Engineer: The target is a DUF2442 domain-containing protein from Pedobacter: MIRFDLQYKGRKLTIDPQENGVYRIMDGEEKIGVIYATIDNGNIGWSTQDELPNDFVKELGSLITEHNDSSS

The starting nanobody, numbered sequentially along its chain, is: EVQLVESGGGLVQPGGSLRLSCAASGFNFHIHLMSWVRQAPGKGLEWVATIIHVPPQTDYVDSVQGRFTISRDNAKKSLYLQMNSLRAEDTAVYYCARISVGSGDAINNIKKRGQGTLVTVSS

Backbone model:
């Protein structure tokens, strides 16, 4: 699994993919939380079991999606 | 290059079973969400099933729930669809699809699909 960095509102976060669909979010060595893809009635979205703002999860999930889609 | 190759289609009687396979290559298979979609003669694409790896989460269109099972093997870069209790209305070309997470259903988020494999359910 290969870590990668994202810029989120001027903040560099390191994304540490665990297994397909699960992502650990790091700020330096500090774990911010975990987000993952979910499916509900055919609709796919981003979710967390951590206390993270909904906008953070949605926006960071979109950046991860862009990263994954550009990878060959 | 990204390739998805479906196989396992054929002619089967109502009530029968088939197992479809999809061989993936040219991309990092295990990080991508995968779906089966189908196209019946003269119809548009219909979403059939999606699998999200870990823990495995699966979802199915209502018409196939309980009859079809989607699965994947990341080590073999393969996606599968076990189809049981087949009905005439399941007749379609079935496509393996790489899906991105986005708004809407899997049909609106297809990034790549194969050429398809024909399933014909007829007496």
């Amino acid at each position: 699994m290969i870590r990668f960095d994202l810029q989120y509102k001027g903040r560099k976060l390191t994304i540490d993919p665990q297994e397909n669909g699960v992502y650990r979010i790091m700020d330096g060595e500090e774990k911010i939380g975990v987000i993952y893809a979910t499916i509900d009635n055919g609709n796919i979205g981003w979710s967390t079991q951590d206390e993270l703002p909904n906008d953070f999860v949605k926006e960071l999930g979109s950046l991860i999606t862009e990263h994954n889609d550009s990878s060959s | 290059e990204v390739q998805l190759v479906e196989s396992g289609g054929g002619l089967v009687q109502p009530g029968g079973s088939l197992r479809l396979s999809c061989a993936a290559s040219g991309f990092n298979f295990h990080i991508h969400l995968m779906s089966w979609v189908r196209q019946a003669p003269g119809k548009g694409l219909e979403w059939v099933a999606t699998i999200i790896h870990v823990p495995p989460q699966t979802d199915y269109v209502d018409s196939v729930q309980g009859r079809f099972t989607i699965s994947r093997d990341n080590a073999k870069k393969s996606l599968y669809l076990q189809m049981n209790s087949l009905r005439a209305e399941d007749t379609a070309v079935y496509y393996c699809a790489r899906i991105s997470v986005g708004s809407g259903d899997a049909i609106n988020n297809i990034k790549k699909r194969g050429q398809g494999t024909l399933v014909t359910v007829s007496s």

Analyst: Structures and outcomes here are computed rather than measured, with each change in binding reflecting how a prediction model rates that variant's interface.

Engineer: What does H32Y/G102N do? Binder H32, in CDR1, only grazes target N20, and G102, in CDR3, grazes target I44.

Analyst: Computed binding goes down, so the starting design remains the baseline. The variant cannot be placed reliably on the target. Both side chains grow, which these loops may not accommodate as they stand, but neither mutation can be singled out.

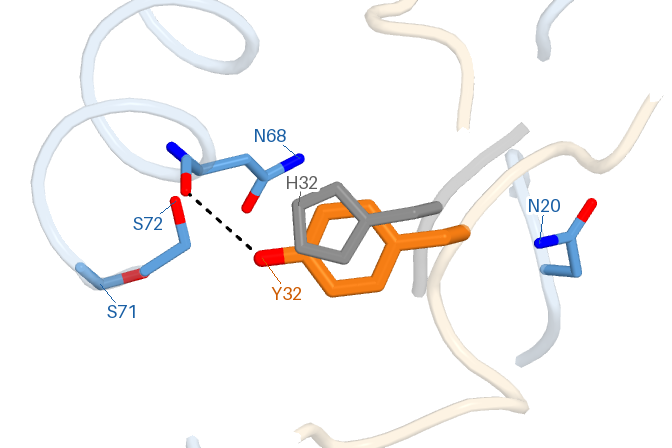
H32Y near target N20, N68, S71 and S72, with the old side chain gray, the new one orange and target residues blue. Dashes in these pictures mark polar contacts in a single prediction; a bond that most other predictions lack is treated as absent in the text.

Engineer: How about H53P, in CDR2, where the histidine rests against target N20?

Analyst: Predicted binding drops, and the baseline stays. Again there is no dependable pose to read contacts from. Proline restricts the backbone, which may not suit the loop in this sequence context.

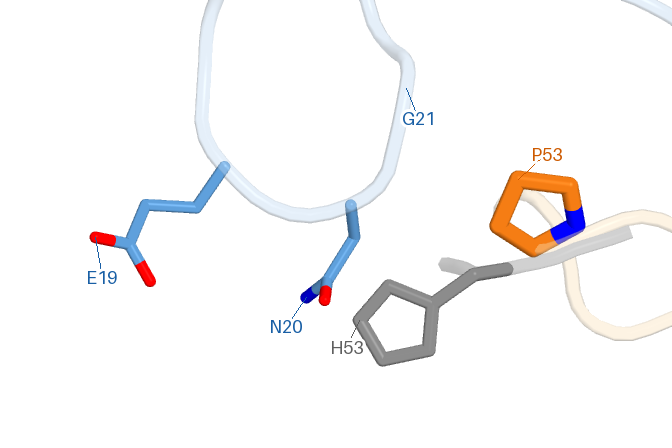
H53P beside target E19, N20 and G21.

Engineer: Next is N28T/I52L/D105P. In CDR1, N28 has no stable contact. In CDR2, I52 lies against target A37, T38 and I39, and in CDR3, D105 brushes target G42 and N43.

Analyst: Computed binding goes up, making this the baseline. T28 hydrogen-bonds to the backbone of target S72, L52 keeps only I39, and P105 brushes the same pair. Contact with target N20 passes from binder H53 to V54. The new hydrogen bond or a stiffer CDR3 could help, but the mutations arrive together.

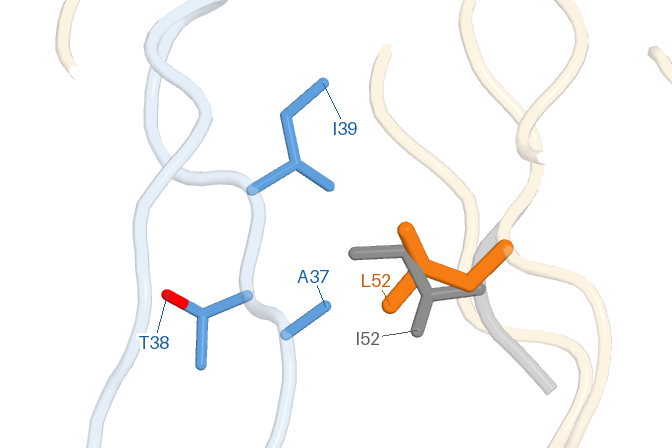
I52L beside target A37, T38 and I39.

Engineer: And V101L? This CDR3 valine sits against target A37, I44 and W46, and its backbone hydrogen-bonds to target T65.

Analyst: Modelled binding falls sharply, and the baseline keeps valine. No trustworthy pose emerges. Leucine is also hydrophobic but reaches farther and branches differently, so this patch probably needs valine's compact shape.

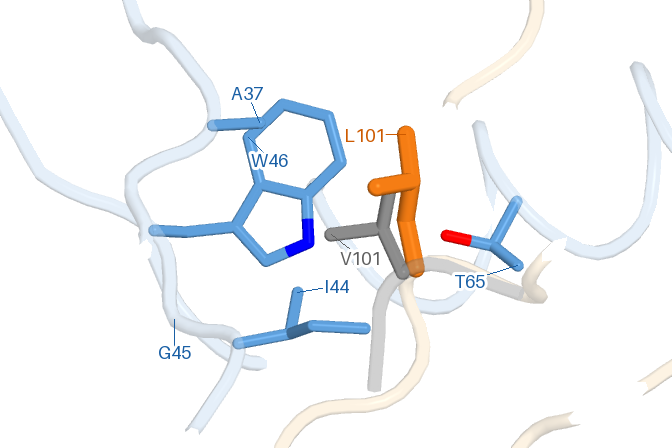
V101L among target A37, I44, G45, W46 and T65.

Engineer: What happens with T28N/P105S? T28 bonds to the backbone of target S72, while P105 lightly touches target G42 and N43.

Analyst: Computed binding goes down, so neither is kept. N28 merely skims target S71 and S72. The backbone of S105 gains a hydrogen bond to target N43, and binder P55 settles against target N20. Losing the threonine's bond may outweigh those gains, though this design cannot separate the mutations.

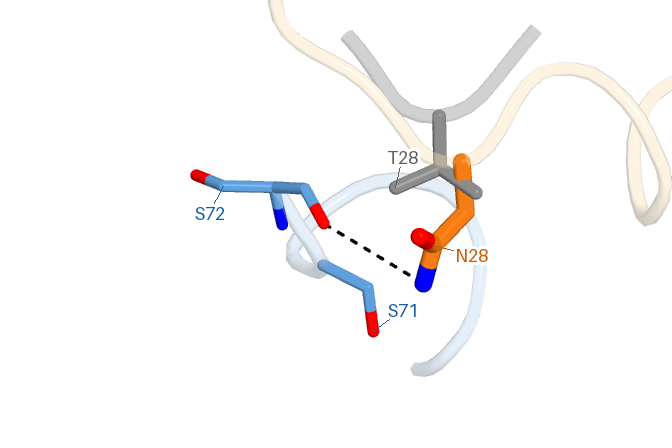
T28N near target S71 and S72.

Engineer: P55T changes a CDR2 proline that, in the baseline, just reaches target N20. How does it fare?

Analyst: Predicted binding rises, and T55 joins the baseline. The threonine has no persistent target contact, so contacts don't explain the gain. Removing proline's constraint might let the loop sit more comfortably.

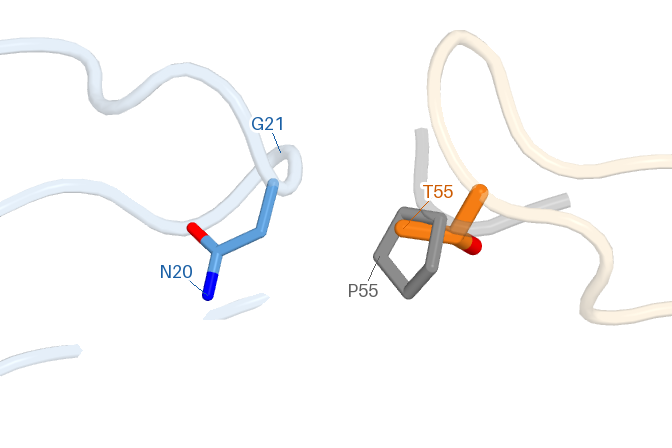
P55T near target N20 and G21.

Engineer: Now take H32Y/H53P. At this point H32 leans on target N68, and H53 on target G21.

Analyst: Together they send computed binding up, and both carry forward. Y32 lies against target N68, hydrogen-bonds to the backbones of N68 and D69, and also bonds to D69 and S72. P53 meets target N20. Elsewhere, binder R98 forms a salt bridge with target D69, while binder W47 and L52 pick up target I39 and T38, respectively. Tyrosine's reach and hydroxyl plausibly suit this polar end of the helix. Each mutation appears in an earlier design that loses ground, so their value seems to depend on each other or on the intervening changes.

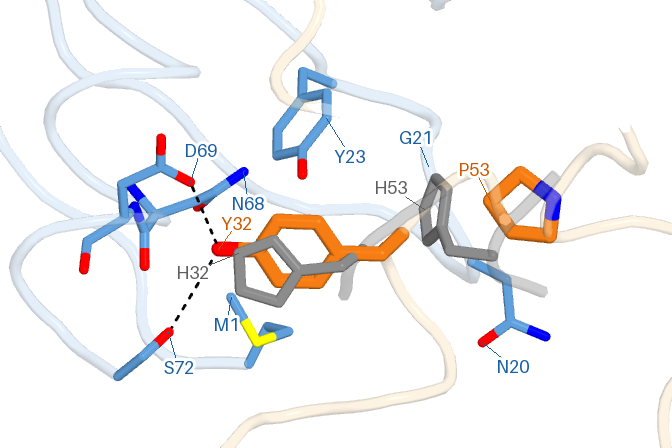
H32Y/H53P with target M1, N20, G21, Y23, N68, D69 and S72.

Engineer: What about G102N alone? The glycine makes glancing contact with target I44, G45 and W46.

Analyst: Computed binding goes down steeply, leaving the baseline as it is. N102 only brushes target I44 and T65. Binder V101 gains a backbone hydrogen bond to target W46, but binder I31 loses target N68, Y32 loses a bond to D69, and W47 loses I39. With these neighbors, the added side chain may nudge the binder out of position without finding a polar partner.

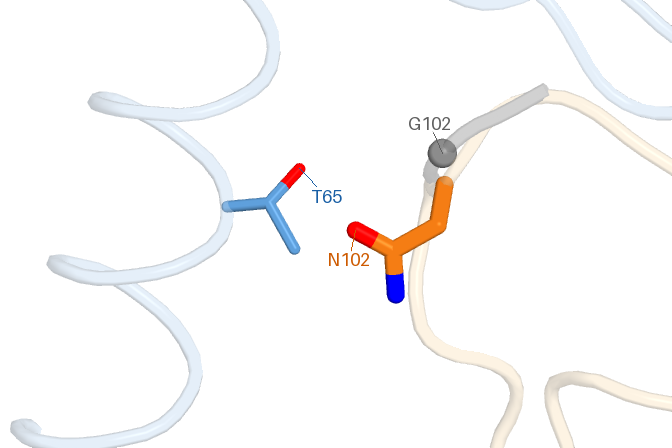
G102N beside target T65.

Engineer: And A106V, in CDR3? The alanine touches target I44 and shares a backbone-to-backbone hydrogen bond with target G42.

Analyst: There is a large drop in predicted binding, so alanine stays. V106 retains both interactions and adds packing against G42, which leaves the drop unexplained by contacts. A branched side chain might strain this closely paired backbone.

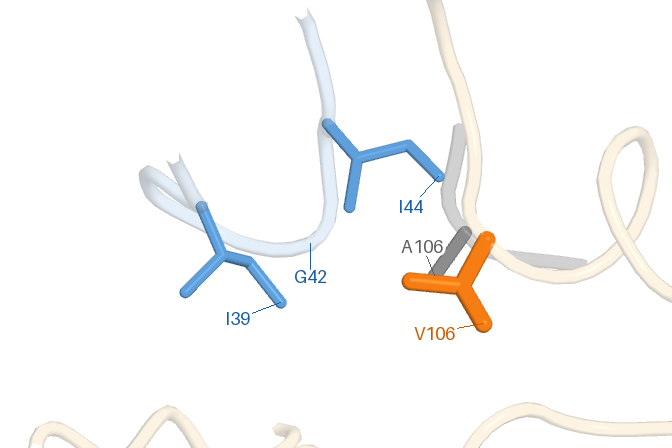
A106V with target I39, G42 and I44.

Engineer: D59, in CDR2, rests on target I39 and hydrogen-bonds to the backbones of target N41 and G42. What does D59I do?

Analyst: It takes computed binding far down and is not kept. I59 still meets I39, but its side chain cannot hydrogen-bond. Binder I31, Y32 and P53 also lose contacts, although H30 gains a bond to target E19 and K111 lies against target D69. The aspartate probably anchors the binder by accepting hydrogen bonds from that target turn.

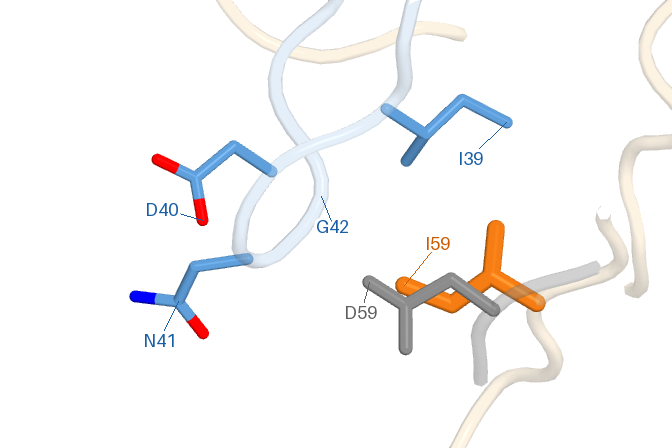
D59I beside target I39, D40, N41 and G42.

Engineer: How does V54H turn out? That CDR2 valine sits against target N20.

Analyst: Modelled binding goes up, giving a new baseline. H54 covers target N20 and G21, and binder T28 bonds to the backbone of target S72 again. Binder L52 loses target T38 and I39, and P53 loses N20. A flat, polar ring may suit this target loop better than valine does.

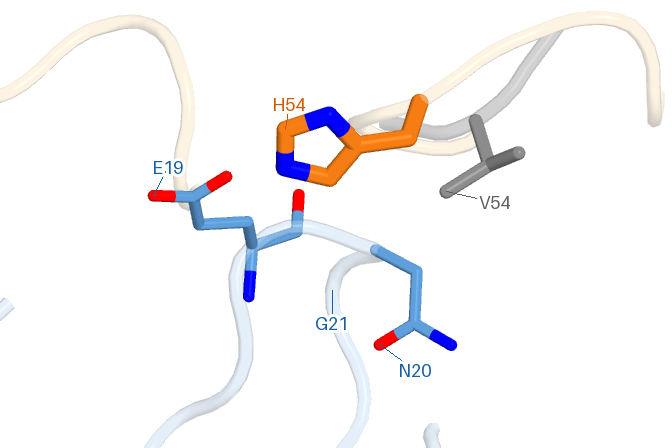
V54H near target E19, N20 and G21.

Engineer: Consider H30S/L33A/G102N/S103G. In CDR1, H30 grazes target M1 and L33 rests on target A37. In CDR3, G102 skims target I44, G45 and W46, and S103 skims I44.

Analyst: Computed binding rises, and all four enter the baseline. N102 now hydrogen-bonds to target S62. The others touch lightly: S30 at target N20 and G21, A33 at I44, and G103 at I44 and G45. Binder L52 lies along target A37, T38 and I39, while T28 loses its S72 bond and A106 its I44 packing. Since G102N alone is so costly, the smaller residues at 33 and 103 may give it room to reach the helix, but no single mutation can take the credit.

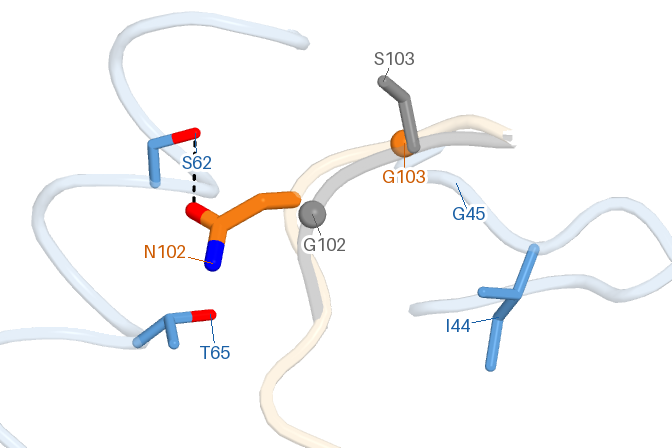
G102N/S103G with target I44, G45, S62 and T65.

Engineer: What of Y32H/H54I? Y32 lies on target N68 and bonds to D69 and to both residues' backbones. H54 now contacts target N20, V22 and Y36 and bonds to the backbone of target A37.

Analyst: Predicted binding goes down, and the baseline holds. H32 keeps only the N68 backbone bond, and I54 touches just target G21. Binder R98 loses its salt bridge, N102 its S62 bond and P53 its N20 contact. Histidine probably lacks tyrosine's reach, and isoleucine's side chain cannot hydrogen-bond, so either could contribute.

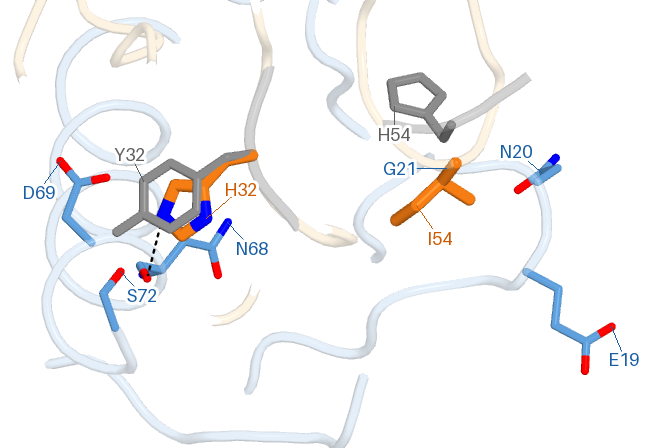
Y32H/H54I with target E19, N20, G21, N68, D69 and S72, the old binder overlaid on the new pose.

Engineer: And H54L/P105L? H54 has those same contacts, and P105 still brushes target G42 and N43.

Analyst: This time computed binding falls a long way, so both are dropped. L54 keeps target V22 and Y36 and pairs its backbone with that of N20, but lacks the A37 bond. L105 touches as lightly as proline. Binder Y32 loses its bond to the D69 backbone, and N102 its bond to S62. Hydrophobic packing may not replace histidine's polar contact, though L105 could also be responsible.

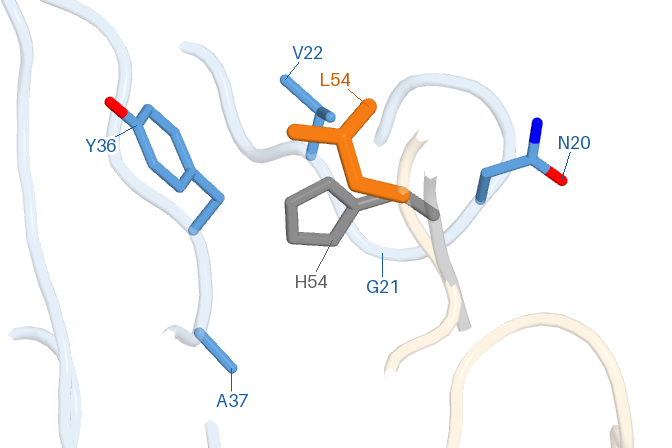
H54L among target N20, G21, V22, Y36 and A37.

Engineer: Next is A33K/G104M. A33 just reaches target I44, and G104, in CDR3, hydrogen-bonds to it backbone to backbone.

Analyst: Modelled binding goes down heavily, and the baseline is unchanged. The binder has no reliable placement. Long side chains may crowd I44, or the backbone pairing may need glycine's flexibility.

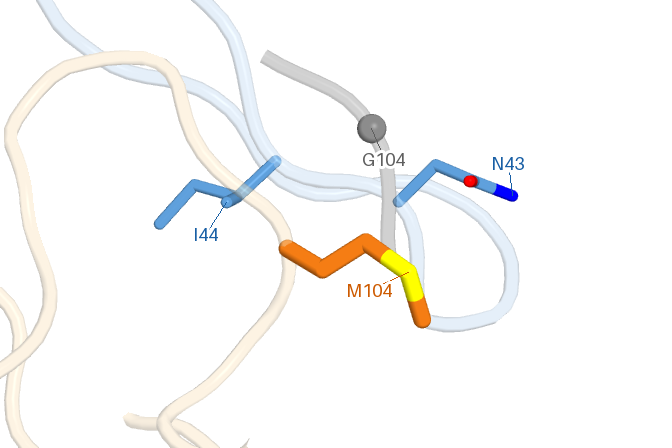
G104M near target N43 and I44, the variant overlaid on the earlier design's pose.

Engineer: What does L52T do, given that the leucine lies along target A37, T38 and I39?

Analyst: Computed binding is about level, and leucine stays. T52 keeps T38 and I39 but loses A37, while binder Q57 picks up target T38 and A106 regains target I44. Those contacts may compensate for the smaller side chain.

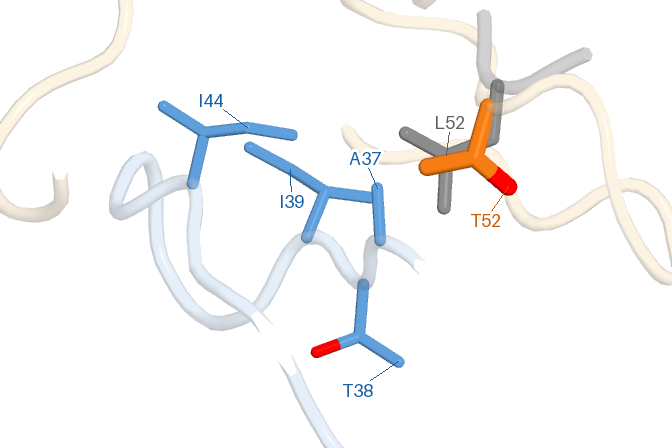
L52T beside target A37, T38, I39 and I44.

Engineer: And P105S alone, where the proline skims target G42 and N43?

Analyst: Predicted binding hardly moves, so proline remains. The backbone of S105 again bonds to target N43, with no evident benefit. That points toward T28N as the cost in T28N/P105S, although the surrounding sequence differs.

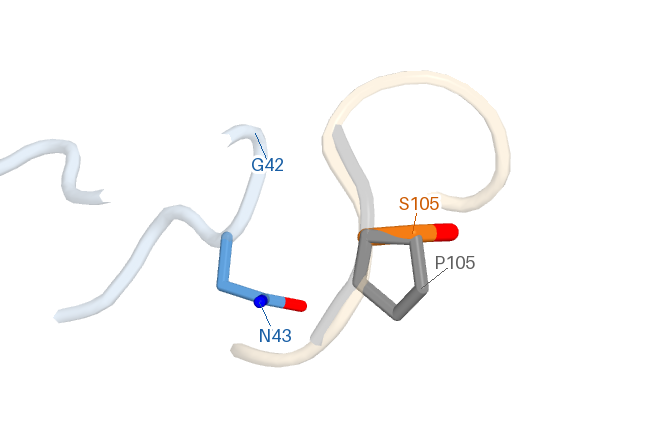
P105S beside target G42 and N43.

Engineer: Which design comes out best overall?

Analyst: The one carrying N28T/H30S/Y32 in CDR1 along with L33A, then I52L/H53P/V54H/P55T in CDR2 and G102N/S103G in CDR3, with that tyrosine coming from H32Y. Its computed binding is far above the start's, and its interface is confidently predicted: EVQLVESGGGLVQPGGSLRLSCAASGFTFSIYAMSWVRQAPGKGLEWVATILPHTPQTDYVDSVQGRFTISRDNAKKSLYLQMNSLRAEDTAVYYCARISVNGGPAINNIKKRGQGTLVTVSS

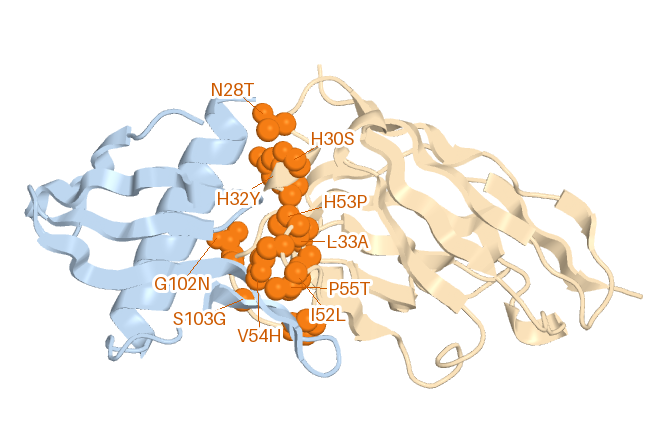
The final complex, with the target pale blue, the binder pale orange and side chains that differ from the start as orange spheres.

Engineer: So what does this target want from a binder?

Analyst: The predictions favor compact hydrophobic contact with the target's strands. Binder V101 fits against target A37, I44, G45 and W46, with I99 and N109 also covering I44. Binder T50, L52 and Q57 gather around target I39, and position 52 accepts threonine too. Small residues at binder 104 and 106 pair their backbones with target I44 and G42.

Around that core, they favor well-placed polar groups. Binder D59 holds the target's N41 and G42 backbone, while Y32, R98 and S100 converge on target D69. Histidine at binder 54 combines packing on target N20, V22 and Y36 with a bond to A37. Binder N102 reaches target S62, but is favored only in the design that also shrinks positions 30, 33 and 103. Position 105 takes proline or serine.

The predictions argue against extra bulk at binder 101 or 106, long side chains at 33 and 104 together, and a hydrophobic replacement for D59. Aliphatic residues at 54 also look less suitable than histidine, although the leucine and isoleucine evidence comes from paired mutations.